User: What surface does this antibody Fv cover on its target, the bifunctional hydroxymethylpyrimidine kinase/phosphomethylpyrimidine kinase from Vibrio?

The target sequence is: MPMADVIVSSKYVLEQFTGVKISDVESATQACQKALEMGPKLILVTNIELEEHFTMMLATPKSIYISQRPMLDFETPPAGVGELTAVVFTTCLVKRMSPVAALRHTNNAVYGVLELTYDNGSSELETIAGQYEFVEPTFDFPVKKLMALSMV

The starting design is: VH: EVQLVESGAEVKKPGSSVKVSCMASGGSVRRQAFSWVRQAPGQGLEWMGGILSRLGLLNYAQKFQGRVTITADASTSTVYMELSSLRSEDTAVYYCARVVLLPDGGRINWVMKVWGQGTTVTVSS VL: QSALTQPASLSGSPGQSITISCSGSSSDGINMDMLSWYQQHPGKAPKLIIYDVDYRPSGVSDRLSGSKSGTTASLTISGLQAEDEADYYCSSIDSKDRVVFGGGTKLTVL

In silico complex, binder last:
């Protein structure tokens, strides 16, 4: 898949592009479907916060997928999580992983780094101390396929 | 890439203890999760327990509670399983495994992704 | 007695598809949504082939697939080959997040 067809977007940026306010899985799906109509073939929404969970959504023309992780209660959240997420996901695609496998690995790796950062009490992402999380993540979160929503 | 190398075969008498070691190269025993699984001759797999030191996660199978101790030593990159009060029924191959933890809905599964070669422990008088 | 029930043995011919079942006990709180499958050739350590019901790790043949219906998980091997002759174990967790293995299925390829 050409990288020009891939968008990695924060919730906020996607809301601005589509005019859809994202407050749950259903509205996030609607925003992704609108964005797909604009030309891209693959969309990753990196930061949907739903209750106690941090949710990533992957949208393809055929299906919507999510992967969730626990929210970590940082006193001061570290900077650069969105950038790390985009780099890991893009790297997975360049290595020719399927989009679903890339979603799964990205959530796992980012959580592994975040959880280590949290456990160490660090103010900066522990990308060096957590470098093994990019190869073999400690935690593996499920990817859930949502039904095709083209009729909804 | 993590490789797991277990200690050599052991012959033990009933009533004694055995401590099997598992050296993990290419990873961190403090930061990674591990399990021990055994297999008696001609029998199926039995999970003994698992550890993730950094998070203080330690879980033992009910059957081995009170007899098994699983530890990790970051300075030697080694995970240990010690089984006490040995009986002839403890004759088995003992595997260490690097685990990927699968959390879902407040539950955690210990999935054994990389396996050691196994350590044969024979308990006989 | 395992809380995960598998047939003790199955056989199939080269080129056929075969399905190995694994049924959980609801009374023991077995989580069938977290089901894994392991393959073990004689004298070798087990190998993870399926986890999370249907997820196949890299390096595992696409002839192997997992599924679940209710409290029964299934491992399907299509296009049977001699190398598929092995013992197969399903696994998940009980209500206290302790790992449970099924009793194992010996697959013979005739």
């Amino acid at each position: 898949m050409p990288m020009a067809d891939v968008i990695v977007s924060s919730k906020y940026v996607l809301e601005q592009f589509t005019g859809v306010k994202i407050s749950d899985v259903e509205s996030a799906t609607q925003a992704c479907q609108k964005a797909l109509e604009m030309g891209p073939k693959l969309i990753l929404v990196t930061n949907i916060e739903l209750e106690e969970h941090f949710t990533m959504m992957l949208a393809t023309p055929k299906s919507i997928y999510i992967s969730q992780r626990p929210m970590l209660d940082f006193e001061t959240p570290p900077a650069g999580v969105g950038e790390l997420t985009a780099v890991v996901f893009t790297t997975c695609l360049v290595k020719r992983m399927s989009p679903v496998a890339a979603l799964r690995h990205t959530n796992n790796a980012v959580y592994g780094v975040l959880e280590l950062t949290y456990d160490n009490g660090s103010s900066e992402l522990e990308t060096i101390a957590g470098q093994y999380e990019f190869v073999e993540p400690t935690f593996d979160f499920p990817v859930k396929k949502l039904m095709a929503l083209s009729m909804v | 890439e993590v490789q797991l190398v277990e200690s050599g075969a052991e012959v033990k008498k009933p009533g004694s203890s055995v401590k099997v070691s598992c050296m993990a190269s290419g990873g961190s025993v403090r930061r990674q999760a591990f399990s021990w699984v055994r297999q008696a001759p001609g029998q199926g797999l039995e999970w003994m327990g698992g550890i993730l030191s950094r998070l203080g996660l330690l879980n033992y199978a009910q059957k081995f509670q009170g007899r098994v101790t699983i530890t990790a030593d970051a300075s030697t990159s080694t995970v240990y399983m010690e089984l006490s009060s040995l009986r002839s029924e403890d004759t088995a191959v003992y595997y260490c495994a690097r685990v990927v933890l699968l959390p879902d809905g407040g539950r955690i599964n210990w999935v054994m992704k990389v396996w050691g070669q196994g350590t044969t422990v024979t308990v006989s008088s | 007695q395992s809380a995960l029930t598998q047939p003790a043995s199955l056989s199939g011919s080269p080129g056929q598809s075969i399905t190995i079942s694994c049924s959980g006990s609801s009374s023991d709180g077995i989580n069938m949504d977290m089901l894994s499958w392991y393959q073990q050739h004689p004298g070798k350590a087990p190998k993870l082939i399926i986890y999370d019901v249907d997820y196949r790790p890299s390096g595992v043949s696409d002839r192997l697939s997992g599924s679940k219906s209710g409290t029964t998980a299934s491992l399907t091997i299509s296009g049977l080959q001699a190398e598929d002759e092995a013992d197969y174990y399903c696994s998940s967790i009980d209500s206290k997040d302790r790992v449970v293995f099924g009793g194992g299925t010996k697959l013979t390829v005739l």

Advisor: It covers a loop running from E136 to P142, along with nearby helical residues including R104, E115, L116 and D119. CDR-H3 lies along the loop, while CDR-H2 and CDR-L2 reach the helical residues. Numbering is sequential along each chain, and residues without a VH or VL label belong to the target. All structures and outcomes here come from computation, with no experimental measurement.

User: What does VH L102I, in CDR-H3, do?

Advisor: Computed binding stays about level. Isoleucine rests against D140 as leucine does, which suggests that either of these similarly sized side chains fits. Elsewhere, VH R31 loses touch with L116 and VH R54 loses its salt bridge to D119, at no evident cost. The starting design remains the parent sequence, the best so far and the basis for the next comparison.

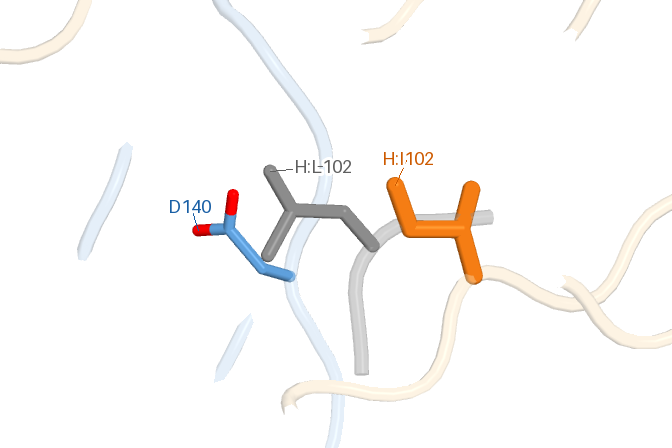
VH L102I beside D140, with the old side chain in gray, the new one in orange and target residues in blue. Each close-up shows one of several predicted models, with close polar atoms joined by dashes; a bond that most other predictions lack is treated as absent in the text.

User: And next door, VH L101R?

Advisor: The modelled interface deteriorates sharply, and the antibody can no longer be placed with confidence. In the parent sequence, VH L101 forms backbone hydrogen bonds with the main chain of T138 and D140 while its side chain lies against F139. A long, charged arginine probably suits that nonpolar spot poorly and may unsettle the backbone pairing. Leucine stays.

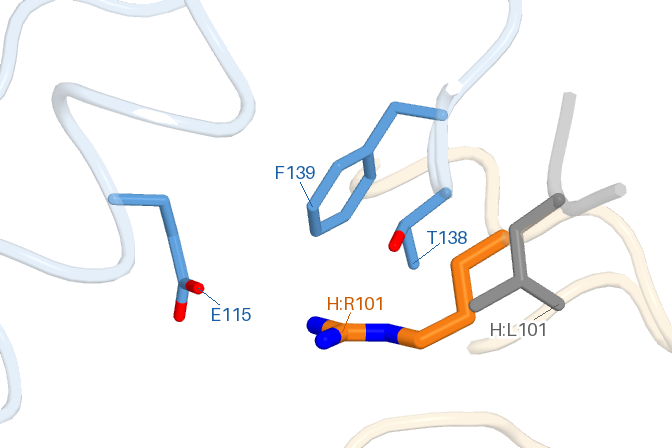
VH L101R with target residues E115, T138 and F139.

User: What about combining VH R31L in CDR-H1 with VH V100T in CDR-H3?

Advisor: Computed binding goes up. VH R31 lies against L116 and hydrogen-bonds to T138 through the backbone, whereas leucine only grazes A129 and T138. Threonine, shaped like valine but bearing a hydroxyl, keeps the contact with D140 and gives up F139. VH K113 also gains a salt bridge to D140, which may help, but neither mutation can be credited alone. Both enter the parent sequence.

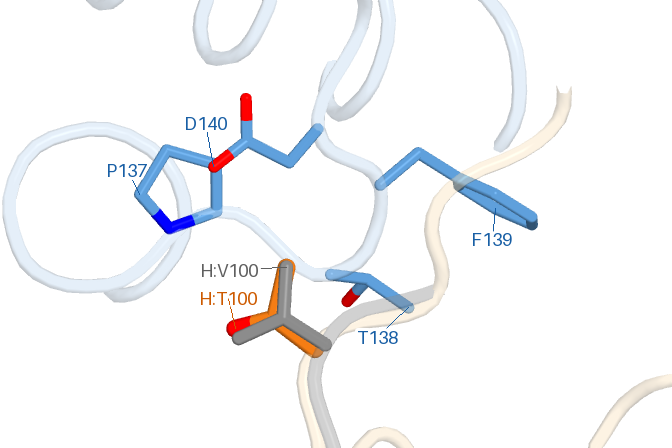
VH V100T with the target loop from P137 to D140.

User: How does VH D104N fare, further along CDR-H3?

Advisor: It leaves computed binding essentially unchanged. The aspartate only brushes P142 and K144, and the neutral asparagine makes no lasting contact. The charge seems to contribute little in this parent sequence, which is kept as it is.

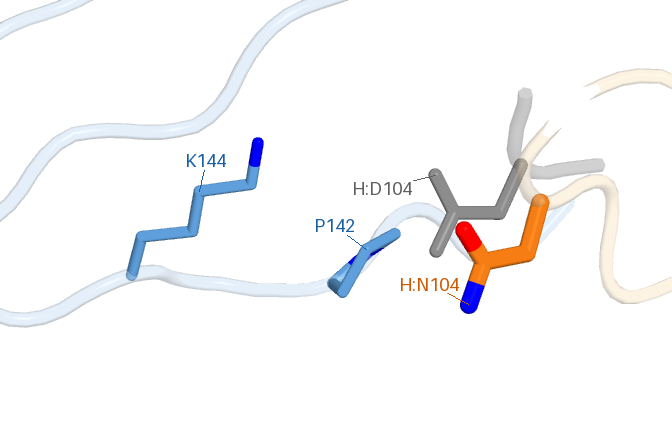
VH D104N near P142 and K144.

User: What happens with VH R54Y in CDR-H2?

Advisor: The modelled interface deteriorates. Arginine forms salt bridges with E115 and D119 and leans on L116. Tyrosine touches the same residues but has no positive charge to offer the carboxylates, so packing alone appears to be a poor substitute on this acidic helix. Arginine is retained.

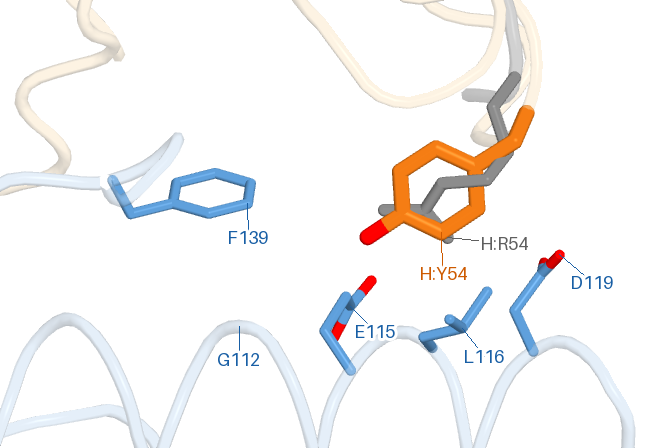
VH R54Y with target residues G112, E115, L116, D119 and F139.

User: Back in CDR-H1, what does VH L31F give?

Advisor: Computed binding goes down. Where leucine skims A129 and T138, phenylalanine settles against Y132 and makes a backbone hydrogen bond to T138. VH T100 gains hydrogen bonds to the loop's main chain, and VH R54 exchanges D119 for E133. However, VH L55 leaves F139, and VH L101 loses its backbone bond to D140. The ring may shift the antibody enough that these losses outweigh the gains, and the mutation is dropped.

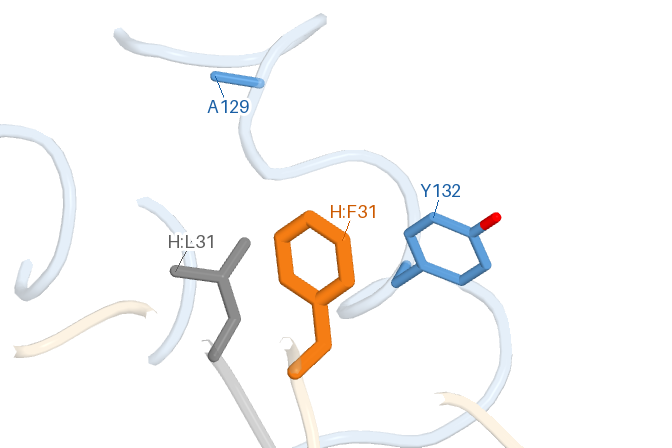
VH L31F beside A129 and Y132.

User: And VH L31Q together with VH Q32W?

Advisor: With this pair, the modelled interface deteriorates. Glutamine at VH 31 keeps only a faint touch on T138, and tryptophan at VH 32 swaps a marginal contact with Y132 for an equally marginal one with E136. Meanwhile VH R54 loses both L116 and its salt bridge to D119. That looser hold on the helix may contribute, though the mutations' effects cannot be separated. Neither is kept.

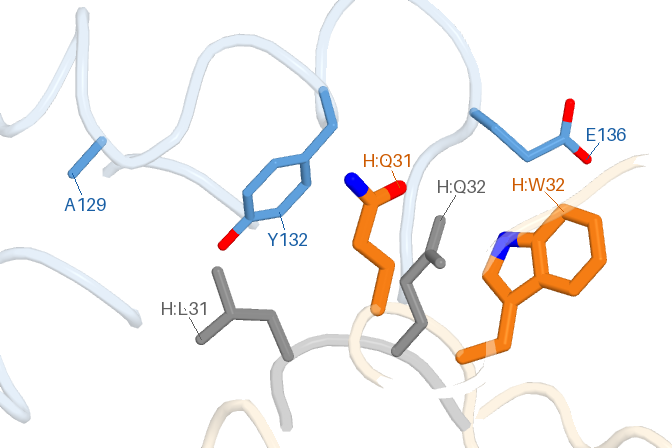
VH L31Q and VH Q32W with A129, Y132 and E136.

User: What comes of VH R54K with VH V99I in CDR-H3?

Advisor: Computed binding goes down steeply, with no reliable model of the complex. Lysine keeps the charge but lacks the broad guanidinium group with which arginine engages E115 and D119. VH V99 has no consistent target contact, though a larger residue there could disturb the shape of CDR-H3. Either mutation or both could be responsible, and the parent sequence stands.

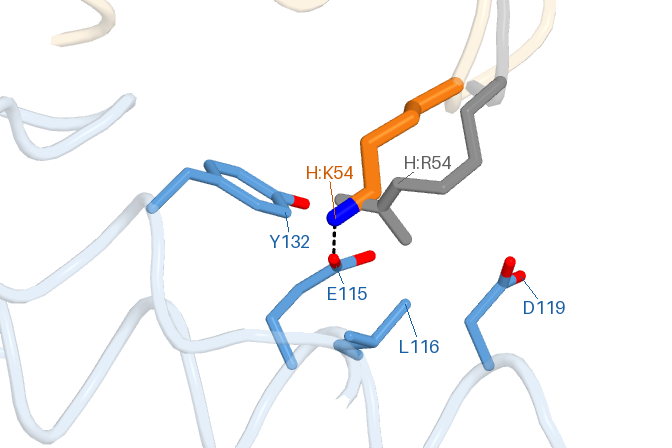
VH R54K with E115, L116, D119 and Y132.

User: How about VH L52N in CDR-H2?

Advisor: The modelled interface deteriorates severely, leaving no dependable binding orientation. Leucine makes only glancing contact with T138 and F139, so its contacts do not explain the size of the effect. It may provide nonpolar support for the surrounding antibody loops that a polar residue cannot. Leucine is kept.

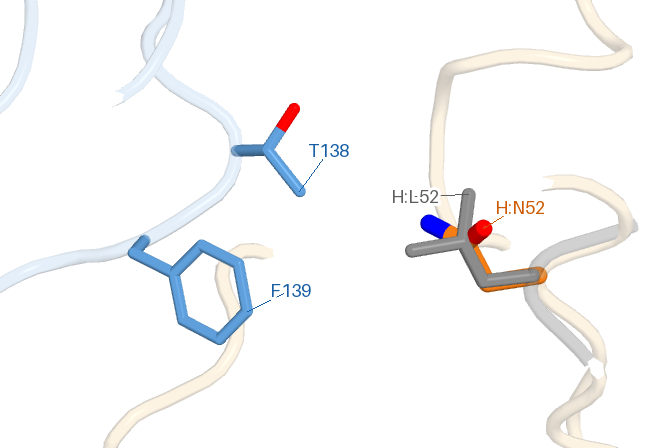
VH L52N near T138 and F139.

User: And VH L52D paired with VH T100S?

Advisor: Down goes computed binding, by a wide margin, and again the antibody's placement is uncertain. Aspartate puts a charge where leucine skirts T138 and F139, and serine removes a methyl group from the threonine that lies against D140. The result fits a need for a nonpolar residue at VH 52, but says little about serine alone. Both mutations are discarded.

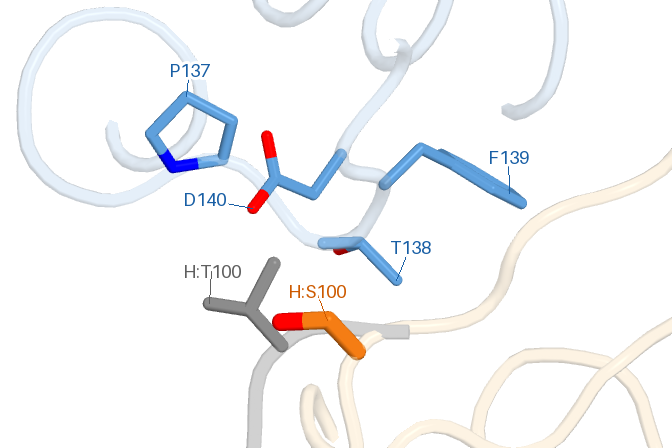
VH T100S with the target loop from P137 to D140.

User: What does VH P103V do in CDR-H3?

Advisor: The modelled interface improves greatly. Proline rests against F139 and F141 but has no backbone NH to donate. Valine keeps the F141 contact and forms a backbone hydrogen bond with the main chain of D140. VH L102 and VH D104 now both press against P142, although the VH K113 salt bridge to D140 disappears. Removing the proline ring probably lets CDR-H3 extend its strand-like pairing with the target loop. This design becomes the parent sequence.

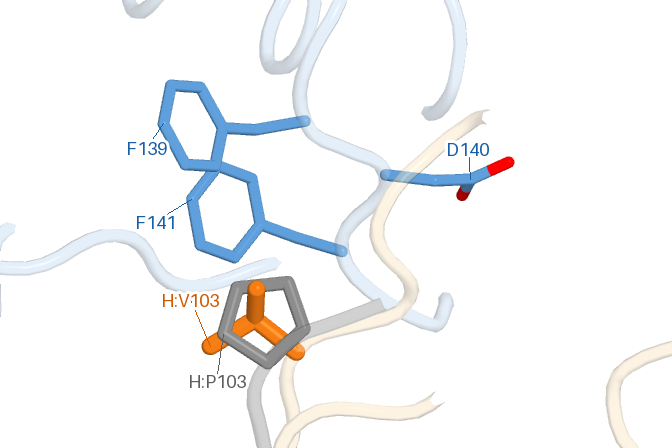
VH P103V with F139, D140 and F141.

User: On that background, what about VH L102W?

Advisor: A large drop in computed binding follows. Leucine now fits against both D140 and P142, whereas tryptophan loses P142 and only grazes D140 and R104. Since isoleucine is tolerated in the starting design, the likely problem is the bulk of the indole ring. The parent sequence keeps leucine.

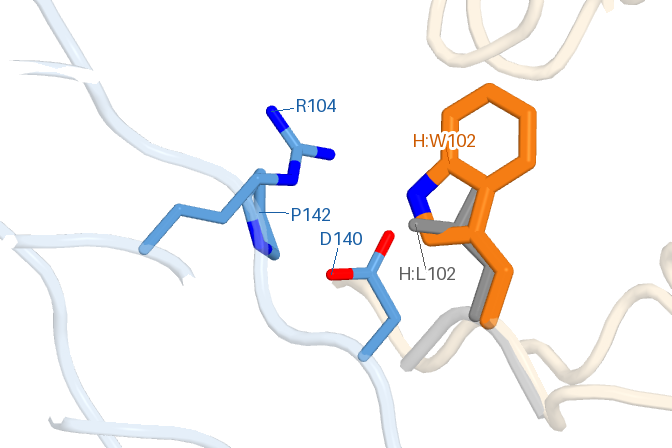
VH L102W with R104, D140 and P142.

User: What is the effect of VH D104T?

Advisor: Computed binding goes down. In the current parent sequence, the aspartate lies against P142 and forms a salt bridge with K144. Threonine preserves the packing but loses the charge pair. This differs from the neutral result for VH D104N, plausibly because the aspartate is hardly engaged before VH P103V. Aspartate stays.

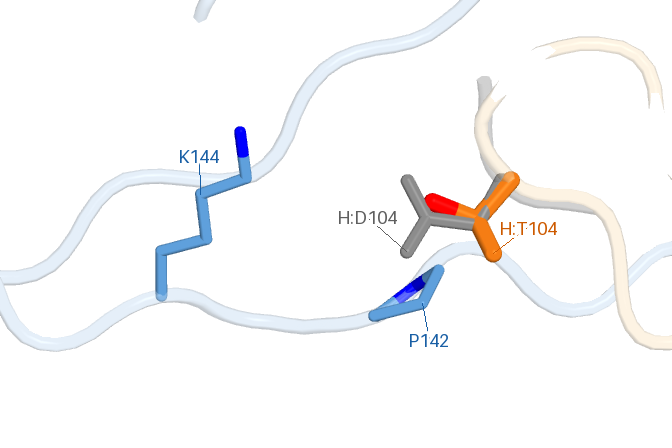
VH D104T beside P142 and K144.

User: And in CDR-L2, VL D52N?

Advisor: Here the modelled interface deteriorates. The aspartate contacts P142 and R104, forming a salt bridge with the latter, while asparagine retains only P142. The side chains are nearly the same shape, which points to the lost negative charge as the cause. The mutation is not carried forward.

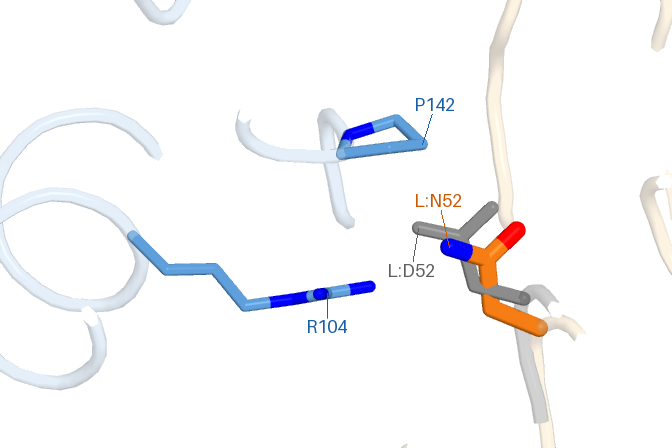
VL D52N with R104 and P142.

User: Which design is best overall, and what does this target want from a binder?

Advisor: The best carries VH R31L, VH V100T and VH P103V. Its interface is predicted with confidence, and its computed binding is far above that of the starting design.

Its sequence is: VH: EVQLVESGAEVKKPGSSVKVSCMASGGSVRLQAFSWVRQAPGQGLEWMGGILSRLGLLNYAQKFQGRVTITADASTSTVYMELSSLRSEDTAVYYCARVTLLVDGGRINWVMKVWGQGTTVTVSS VL: QSALTQPASLSGSPGQSITISCSGSSSDGINMDMLSWYQQHPGKAPKLIIYDVDYRPSGVSDRLSGSKSGTTASLTISGLQAEDEADYYCSSIDSKDRVVFGGGTKLTVL

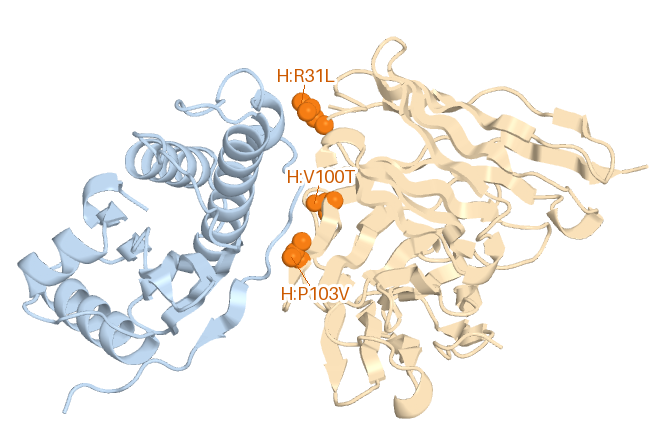
The whole final complex, with the target in pale blue, the binder in pale orange and side chains that differ from the start as orange spheres.

The predictions favor a CDR-H3 that pairs with the target loop's main chain, through VH L101 at T138 and D140 and VH V103 at D140. Medium-sized nonpolar side chains suit this stretch, with VH L101 on F139, VH L102 on D140 and P142, and VH V103 on F141. VH T100 adds hydrogen bonds to the backbone of P137 and T138.

Around that core, they favor complementary charges: VH R54 for E115 and D119, VH D104 for K144, and VL D52 for R104. VH R98 also pairs with E136, VH L55 covers E115 and F139, VL Y51 hydrogen-bonds to D140 and VL Y55 lies against R104, although no mutation probes these positions.

The predictions argue against proline at VH 103, arginine at VH 101, bulky aromatics at VH 31 or VH 102, polar replacements for VH L52, and neutral residues in place of the well-engaged charges at VH 54, VH 104 and VL 52.